Client: The target is a GYD domain superfamily protein, with this sequence: MPYYVILSTLTDDGRETLKENPERILEVNKEIEKMGIRVIQQFAVLGPYDFVNIVEAPDNITVMKMSVELGSRGTVQLMTMPAISVEELIKSLKV

The starting antibody Fv, numbered sequentially along each chain, is: VH: QVQLVQSGAEVKKPGSSVKVSCKASGGKFRYWIISWVRQAPGQGLEWMGGIRVSHGITNYAQKFQGRVTITADESTSTAYMELSSLRSEDTAVYYCARAGRYFGEFDFWGQGTLVTVSS VL: DIQMTQSPSSLSASVGDRVTITCRASQSIGILLNWYQQKPGKAPKLLIYAADILQSGVPSRFSGSGSGTDFTLTISSLQPEDFATYYCQQGNPSSSTFGQGTKVEIK

Folding the sequences together gives this model.
């Protein structure tokens, strides 16, 4: 399955939700996995974004639907990058 | 602790309007979603609509579109539901409830307000 | 609006019974399905949210399952305080709907 790197920024509403219910992060991960998206790695980070997620998903449409669904709740904005591993890139260049 | 306290019971005549209040405490009301749910005697729960307090964005069930108005006053931490053109079938208990942002779960409820519509 | 259909409308059961209530959505709602218990004269009480997550303070005999259109609430061993009406709710924050309810009565 293709990889994606997803950078998340919390809105004010999202920050208040997490203060009240920090376990909501893992509960949303369960929802995402039921959509067919596997969360490989997830970090809370400092800087212009709040989370870095590395996921596998079957295609762009699946990730776009997840992004619209989560964004519509007014808690997060996602910046998503389709990705390949460095190993895959190296192999493709050695032909 | 989160608490929602509603205004008292009302008796109304057909064709009039009712406005029910829901005073919130125990958190930052401006970040809440307040929904209104009614229950006619012996009947099930019926979602009427809700408001995202911070932005004033409202959503209404299609059945009540045009008759219901939901508002919020951040300065008093109070939400309101006004139902116009009352009919006898609008006799019900009206609840306010807080809805979660992610899953829409109603985790806290007001005590309910009985509205009786009779001539 | 998304219609939510509960089954059965009512059931009779004994203390200790395993009780299963189902809820069907007219279109896929993902996992946005919440369950409530209501006793006469009281406001509803949240039991389960996001299809299978137990609300804090709710006994572990309650469980939920399902995704998409078909959902189930299970009470593994019915207790005297569980005789009530149960509702499912489609949890889209912008447009919500309840099932018609399932009354669980003592046999």
């Amino acid at each position: 399955m293709p990889y994606y790197v997803i950078l998340s920024t919390l809105t004010d509403d999202g920050r208040e939700t997490l203060k009240e219910n920090p376990e909501r992060i893992l509960e949303v991960n369960k929802e995402i996995e039921k959509m067919g998206i596997r969360v490989i790695q997830q970090f809370a980070v400092l800087g212009p974004y709040d989370f870095v997620n590395i996921v596998e998903a079957p295609d762009n449409i699946t990730v776009m639907k997840m992004s619209v669904e989560l964004g519509s709740r007014g808690t997060v904005q996602l910046m998503t990058m389709p990705a390949i591993s460095v190993e895959e890139l190296i192999k493709s260049l050695k032909v | 602790q989160v608490q929602l306290v509603q205004s008292g019971a009302e008796v109304k005549k057909p064709g009039s309007s009712v406005k029910v209040s829901c005073k919130a405490s125990g958190g930052k009301f401006r970040y809440w979603i307040i929904s209104w749910v009614r229950q006619a005697p012996g009947q099930g729960l019926e979602w009427m609509g809700g408001i995202r307090v911070s932005h004033g964005i409202t959503n209404y069930a299609q059945k009540f579109q045009g008759r219901v108005t939901i508002t919020a006053d951040e300065s008093t931490s109070t939400a309101y539901m006004e139902l116009s053109s009352l009919r006898s079938e609008d006799t019900a208990v009206y609840y306010c409830a807080r809805a979660g942002r992610y899953f829409g779960e109603f985790d806290f409820w007001g005590q309910g307000t009985l509205v009786t519509v009779s001539s | 609006d998304i219609q939510m259909t509960q089954s059965p409308s009512s059931l009779s059961a004994s203390v200790g019974d395993r009780v299963t209530i189902t809820c069907r959505a007219s279109q896929s709602i993902g996992i946005l399905l919440n369950w409530y218990q209501q006793k006469p004269g009281k406001a509803p009480k949240l039991l389960i949210y996001a299809a299978d997550i137990l609300q804090s303070g709710v006994p572990s005999r309650f469980s939920g399952s399902g995704s998409g259109t078909d959902f189930t609430l299970t009470i593994s061993s019915l207790q005297p305080e569980d005789f009530a009406t149960y509702y499912c709710q489609q949890g889209n924050p912008s447009s919500s709907t309840f099932g018609q309810g399932t009354k669980v009565e003592i046999k």

Consultant: Every structure and binding outcome discussed here is computed, and none is measured.

Client: What does VH F103I/E105D do? F103 rests against the target's R24, E27 and V28, and E105 forms a salt bridge with R24.

Consultant: Predicted binding is greatly reduced, with no reliable placement on the target. Isoleucine lacks the broad ring, and aspartate keeps the charge but shortens its reach. Either could loosen the hold on this helix.

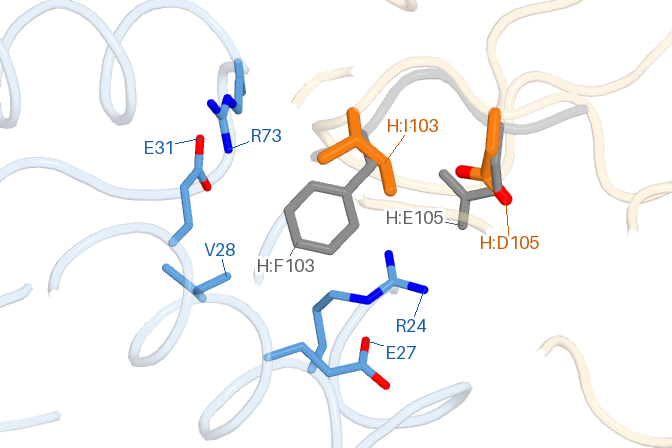
VH F103I/E105D near target R24, E27 and V28, with old side chains gray, new ones orange and target residues blue. Here and below, any dashes link polar atoms that lie close in one sampled model; only those that persist from model to model count as bonds in the text.

Client: How about VH R101P with VL Y49F? R101 touches the target's T75 and pairs with D13, while Y49 lies against target E27 and hydrogen-bonds to it.

Consultant: Computed binding goes down sharply, and the pose becomes uncertain. Neither new side chain can donate a hydrogen bond, so both acids probably lose a partner. Proline may also distort CDR-H3.

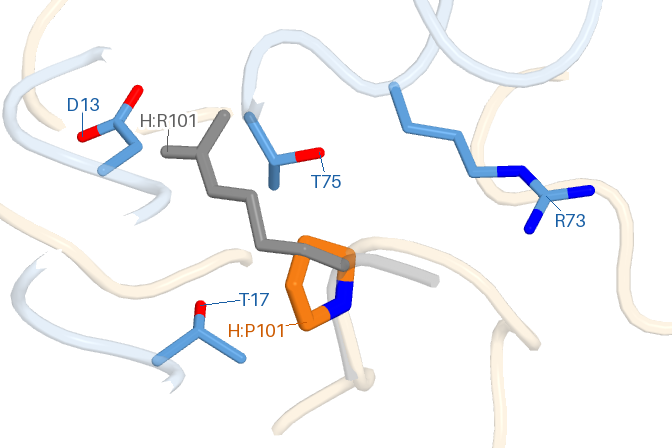
VH R101P beside target D13 and T75.

Client: And VH R52Q/F103D? R52 hydrogen-bonds to the backbone of target S72, and F103 covers target R24, E27 and V28.

Consultant: This variant has much lower predicted binding and no dependable pose. Aspartate would put a negative charge near target E27 in place of a hydrophobic ring, and glutamine may fall short of S72.

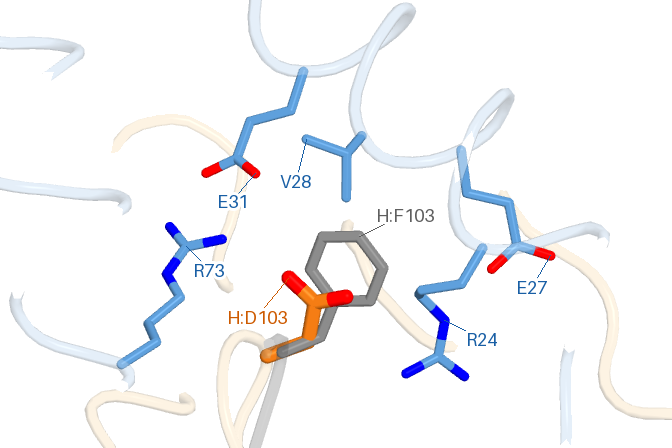
VH F103D near target R24, E27 and V28.

Client: What about VH R52Y with VL L32A? R52 has that bond to target S72, while L32 only brushes target E31, E69 and R73.

Consultant: Predicted binding is heavily reduced, leaving no trustworthy contacts. A rigid tyrosine may be unable to mimic arginine's backbone bond, though shrinking L32 could also remove support for nearby loops.

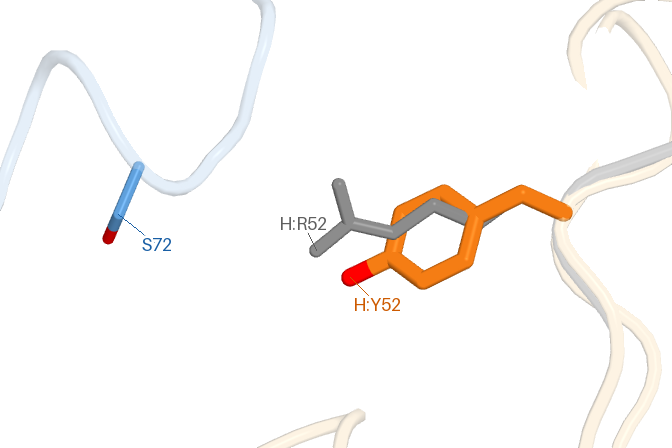
VH R52Y beside target S72.

Client: Take VH Y31Q/F103Y. Y31 lies across the target's D12, D13 and E16, and F103 meets its R24, E27 and V28.

Consultant: Computed binding goes down a long way, and the Fv finds no clear position. Glutamine gives up a flat contact surface, while tyrosine adds a hydroxyl that may be hard to accommodate at 103. Their effects can't be separated here.

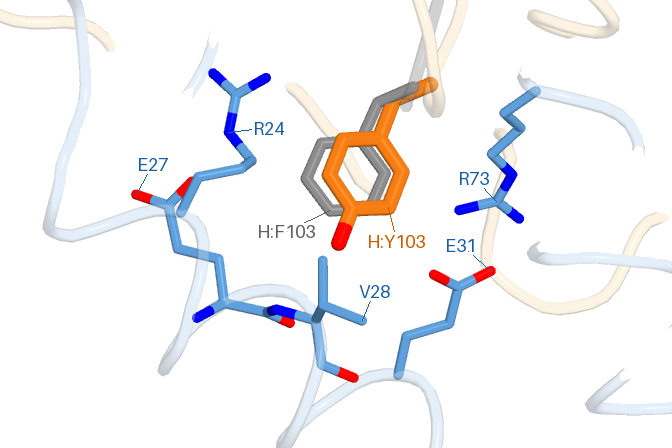
VH F103Y near target R24, E27 and V28.

Client: What happens with VL Y49S/D52G? Y49 bonds to target E27, and D52 makes a salt bridge with target K30.

Consultant: The result is a large reduction in predicted binding, without a settled pose. Serine has a hydroxyl but probably cannot reach E27, and glycine drops the charge and may make CDR-L2 more flexible.

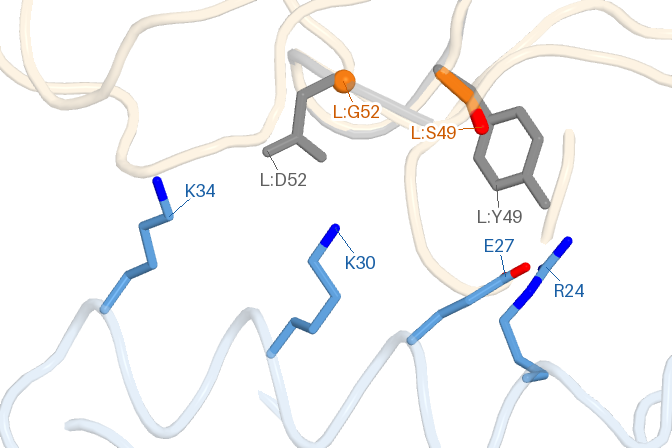
VL Y49S/D52G near target E27 and K30.

Client: And VH R101H with VL D52E? R101 contacts target D13 and T75, forming a salt bridge with D13, and D52 pairs with target K30.

Consultant: Predicted binding is improved, and this becomes the template. H101 still touches both residues and hydrogen-bonds to D13, while E52 has no stable target contact, so the K30 bridge looks dispensable. VH R52 gains a salt bridge with D13 and a bond to the target's R73 backbone, and VH S54 also bonds to D13. The compact histidine may let CDR-H2 approach, though neither substitution is tested alone.

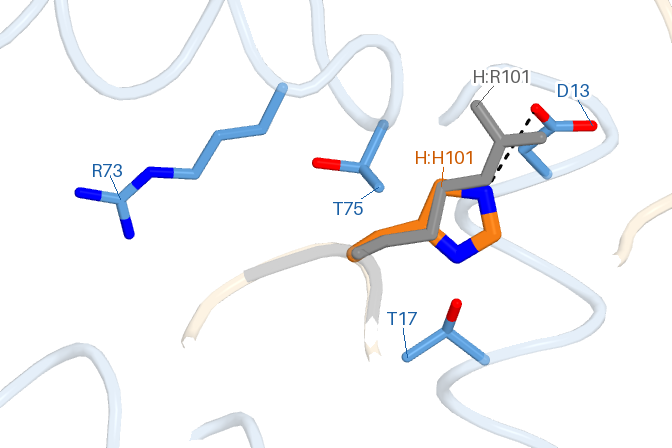
VH R101H beside target D13 and T75.

Client: From that template, what about VH S54D/Y102F? S54 bonds to target D13. Y102 touches target T17, R24, V28, R73 and T75, hydrogen-bonding to T75 and, through its backbone, to R73.

Consultant: Computed binding goes down steeply, and no pose is convincing. Aspartate would be expected to repel D13, and phenylalanine has no polar group to offer T75.

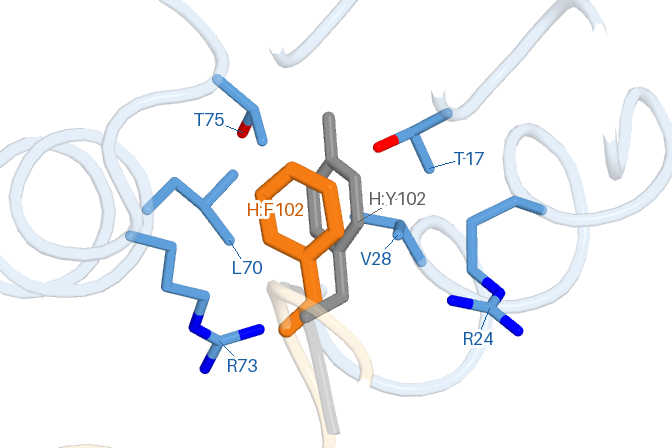
VH Y102F among target R24, V28, R73 and T75.

Client: How does VH Y102P/F103Y fare? These neighbours both contact target R24 and V28, and Y102 also bonds to R73 and T75.

Consultant: Its predicted binding is far below the template's, and its placement is doubtful. Proline lacks a backbone NH and constrains the loop, which could break the link to R73. Tyrosine at 103 again appears in a large drop, but again with another substitution.

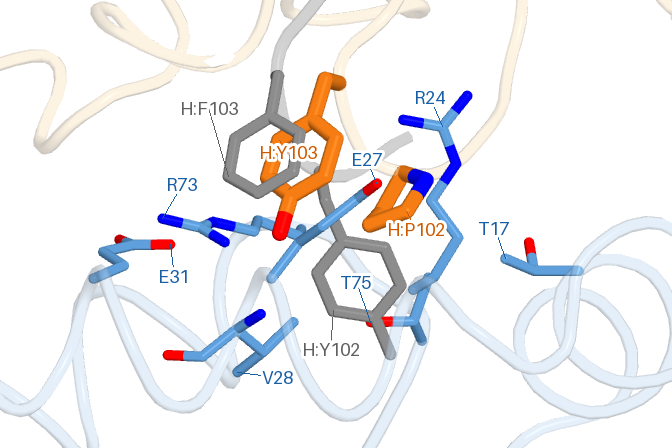
VH Y102P/F103Y near target R24, V28, R73 and T75.

Client: Consider VH Y31R/F103V. Y31 sits against target D12, D13 and E16, and F103 against R24, E27 and V28.

Consultant: Predicted binding is strongly reduced, with no reliable contacts to inspect. Arginine looks suited to three acids, but any attraction fails to offset the other changes. Losing either ring, or both, plausibly spoils the fit.

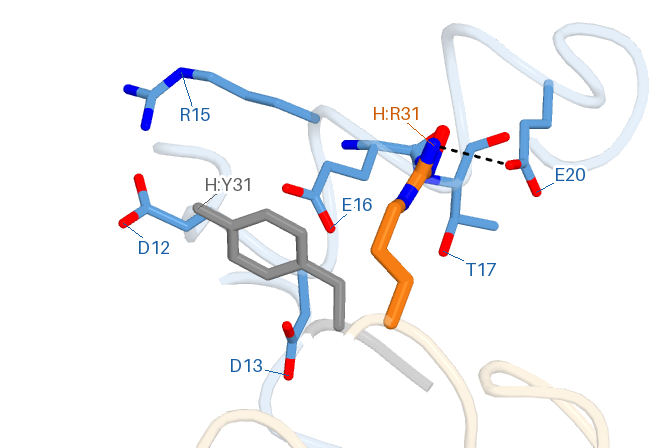
VH Y31R near target D12, D13 and E16.

Client: What of VH R98E with VL L32Y? R98 forms a salt bridge with target E20, and L32 grazes target E31, E69 and R73.

Consultant: Computed binding goes down by a wide margin, and the pose is unresolved. Reversing the charge likely turns attraction to E20 into repulsion, and the larger tyrosine may add crowding.

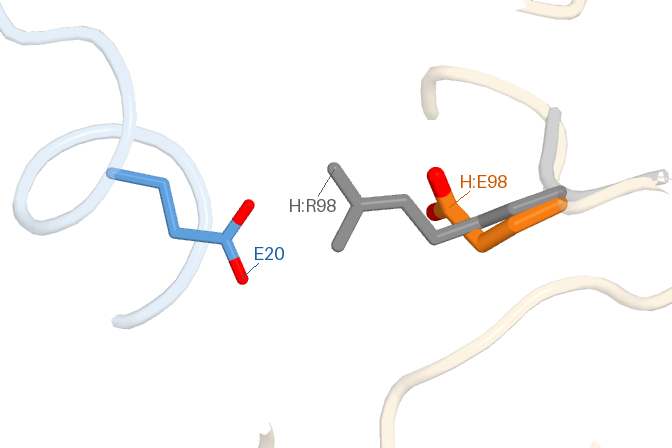
VH R98E beside target E20.

Client: And VH R98H/Y102K? R98 pairs with target E20, while Y102 nestles among residues including target R24, R73 and T75.

Consultant: Here predicted binding is much reduced, and no stable arrangement emerges. Histidine is shorter and mostly neutral, a doubtful replacement in a salt bridge. Lysine would bring positive charge close to two target arginines.

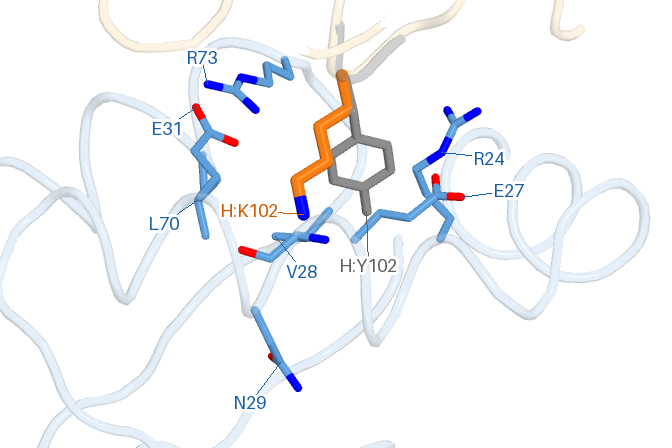
VH Y102K near target R24, V28 and R73.

Client: What does VH R52I/S54T give? Both original residues engage target D13, and R52 also bonds to the backbone of target R73.

Consultant: Computed binding goes down substantially, with the Fv's position left uncertain. Isoleucine's side chain can make neither of arginine's polar interactions, which seems the likelier cause. Threonine keeps a hydroxyl, but its extra methyl might not fit.

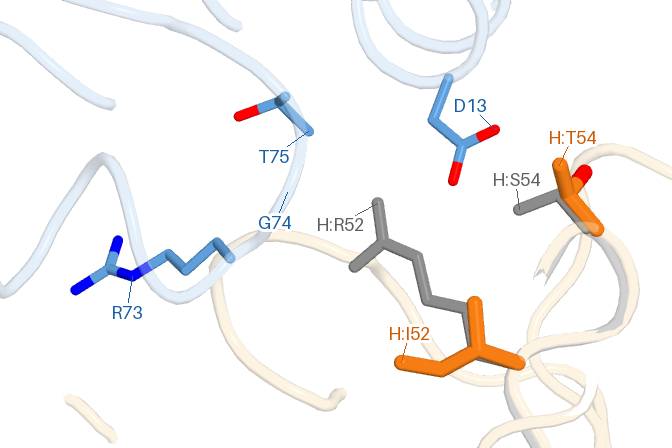
VH R52I/S54T near target D13 and R73.

Client: How about VH K28S/Y102Q? K28 makes a salt bridge with target E16 but lies near the like-charged K19. Y102 touches target T17, R24, V28, R73 and T75.

Consultant: Predicted binding is improved, so both substitutions carry forward. S28 only skims E16, giving up the bridge but presumably easing repulsion from K19. Q102 keeps contact with R24 and V28, retains the backbone bond to R73, and makes further hydrogen bonds to R73 and T75. VH R52 loses its D13 bridge but bonds to the S72 backbone again and leans on R73. Position 102 evidently needs no ring, and a hydrogen-bond acceptor may matter more.

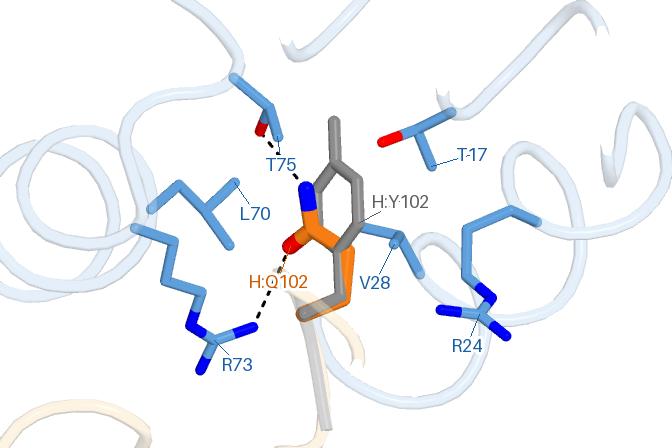
VH Y102Q among target R24, V28, R73 and T75.

Client: On that template, what about VH H55Q/Q102E? H55 has no lasting target contact, and Q102 hydrogen-bonds to target R73 and T75.

Consultant: Computed binding goes up, and this becomes the template. E102 forms a salt bridge with R73, keeps the backbone bond and the T75 bond, and rests against R24, V28, R73 and T75. VH R52 no longer leans on R73, and Q55 makes no steady contact. An acid suits a site flanked by arginines, so E102 is the likelier contributor, although it is not isolated.

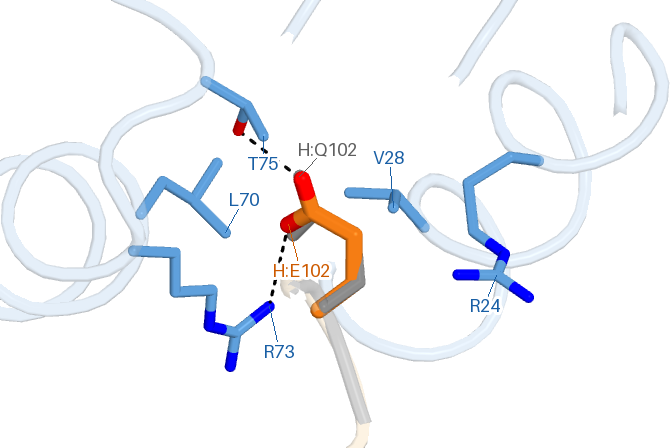
VH Q102E among target R24, V28, R73 and T75.

Client: Which design is best overall?

Consultant: That last variant, carrying VH K28S/H55Q/R101H/Y102E and VL D52E. Its predicted binding is greatly improved over the start, and its modelled interface is confident. Its sequence is: VH: QVQLVQSGAEVKKPGSSVKVSCKASGGSFRYWIISWVRQAPGQGLEWMGGIRVSQGITNYAQKFQGRVTITADESTSTAYMELSSLRSEDTAVYYCARAGHEFGEFDFWGQGTLVTVSS VL: DIQMTQSPSSLSASVGDRVTITCRASQSIGILLNWYQQKPGKAPKLLIYAAEILQSGVPSRFSGSGSGTDFTLTISSLQPEDFATYYCQQGNPSSSTFGQGTKVEIK

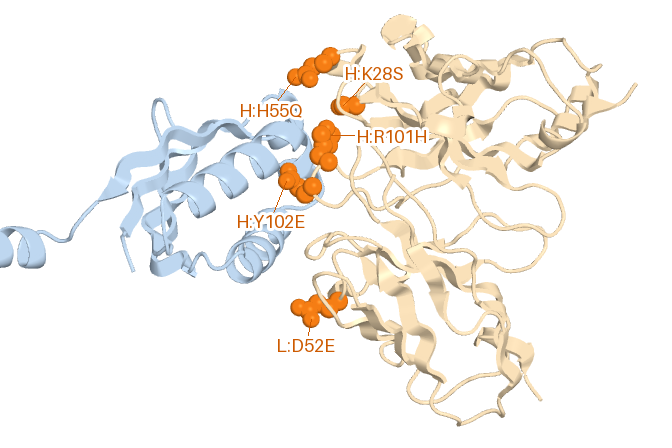
The final complex, with the target pale blue, the binder pale orange and side chains that differ from the start as orange spheres.

Client: What does this target want from a binder?

Consultant: The predictions favor a CDR-H3 matched to the target's mixed charges: VH R98 for E20, E105 for R24, and at 102 a hydrogen-bond acceptor, preferably glutamate, for R73 and T75. VH F103 supplies a hydrophobic ring over target R24, E27, V28 and E31.

Target D13 suits hydrogen-bond donors at VH H101 and S54, with VH Y31 lying alongside. VH R52 reaches the target backbone at S72 and R73. In VL, Y49 bonds to target E27, I53 rests beside it, and I31 covers target E31 and K34. The starting salt bridges to target E16 and K30 appear optional.

The predictions argue against acids facing target D13, E20 or E27, positive charge at VH 102, and proline at VH 101 or 102. Every variant replacing VH Y31, R52, R98 or F103, or VL L32 or Y49, has much lower predicted binding. Because all substitutions come in pairs, keeping each of those residues is a cautious inference.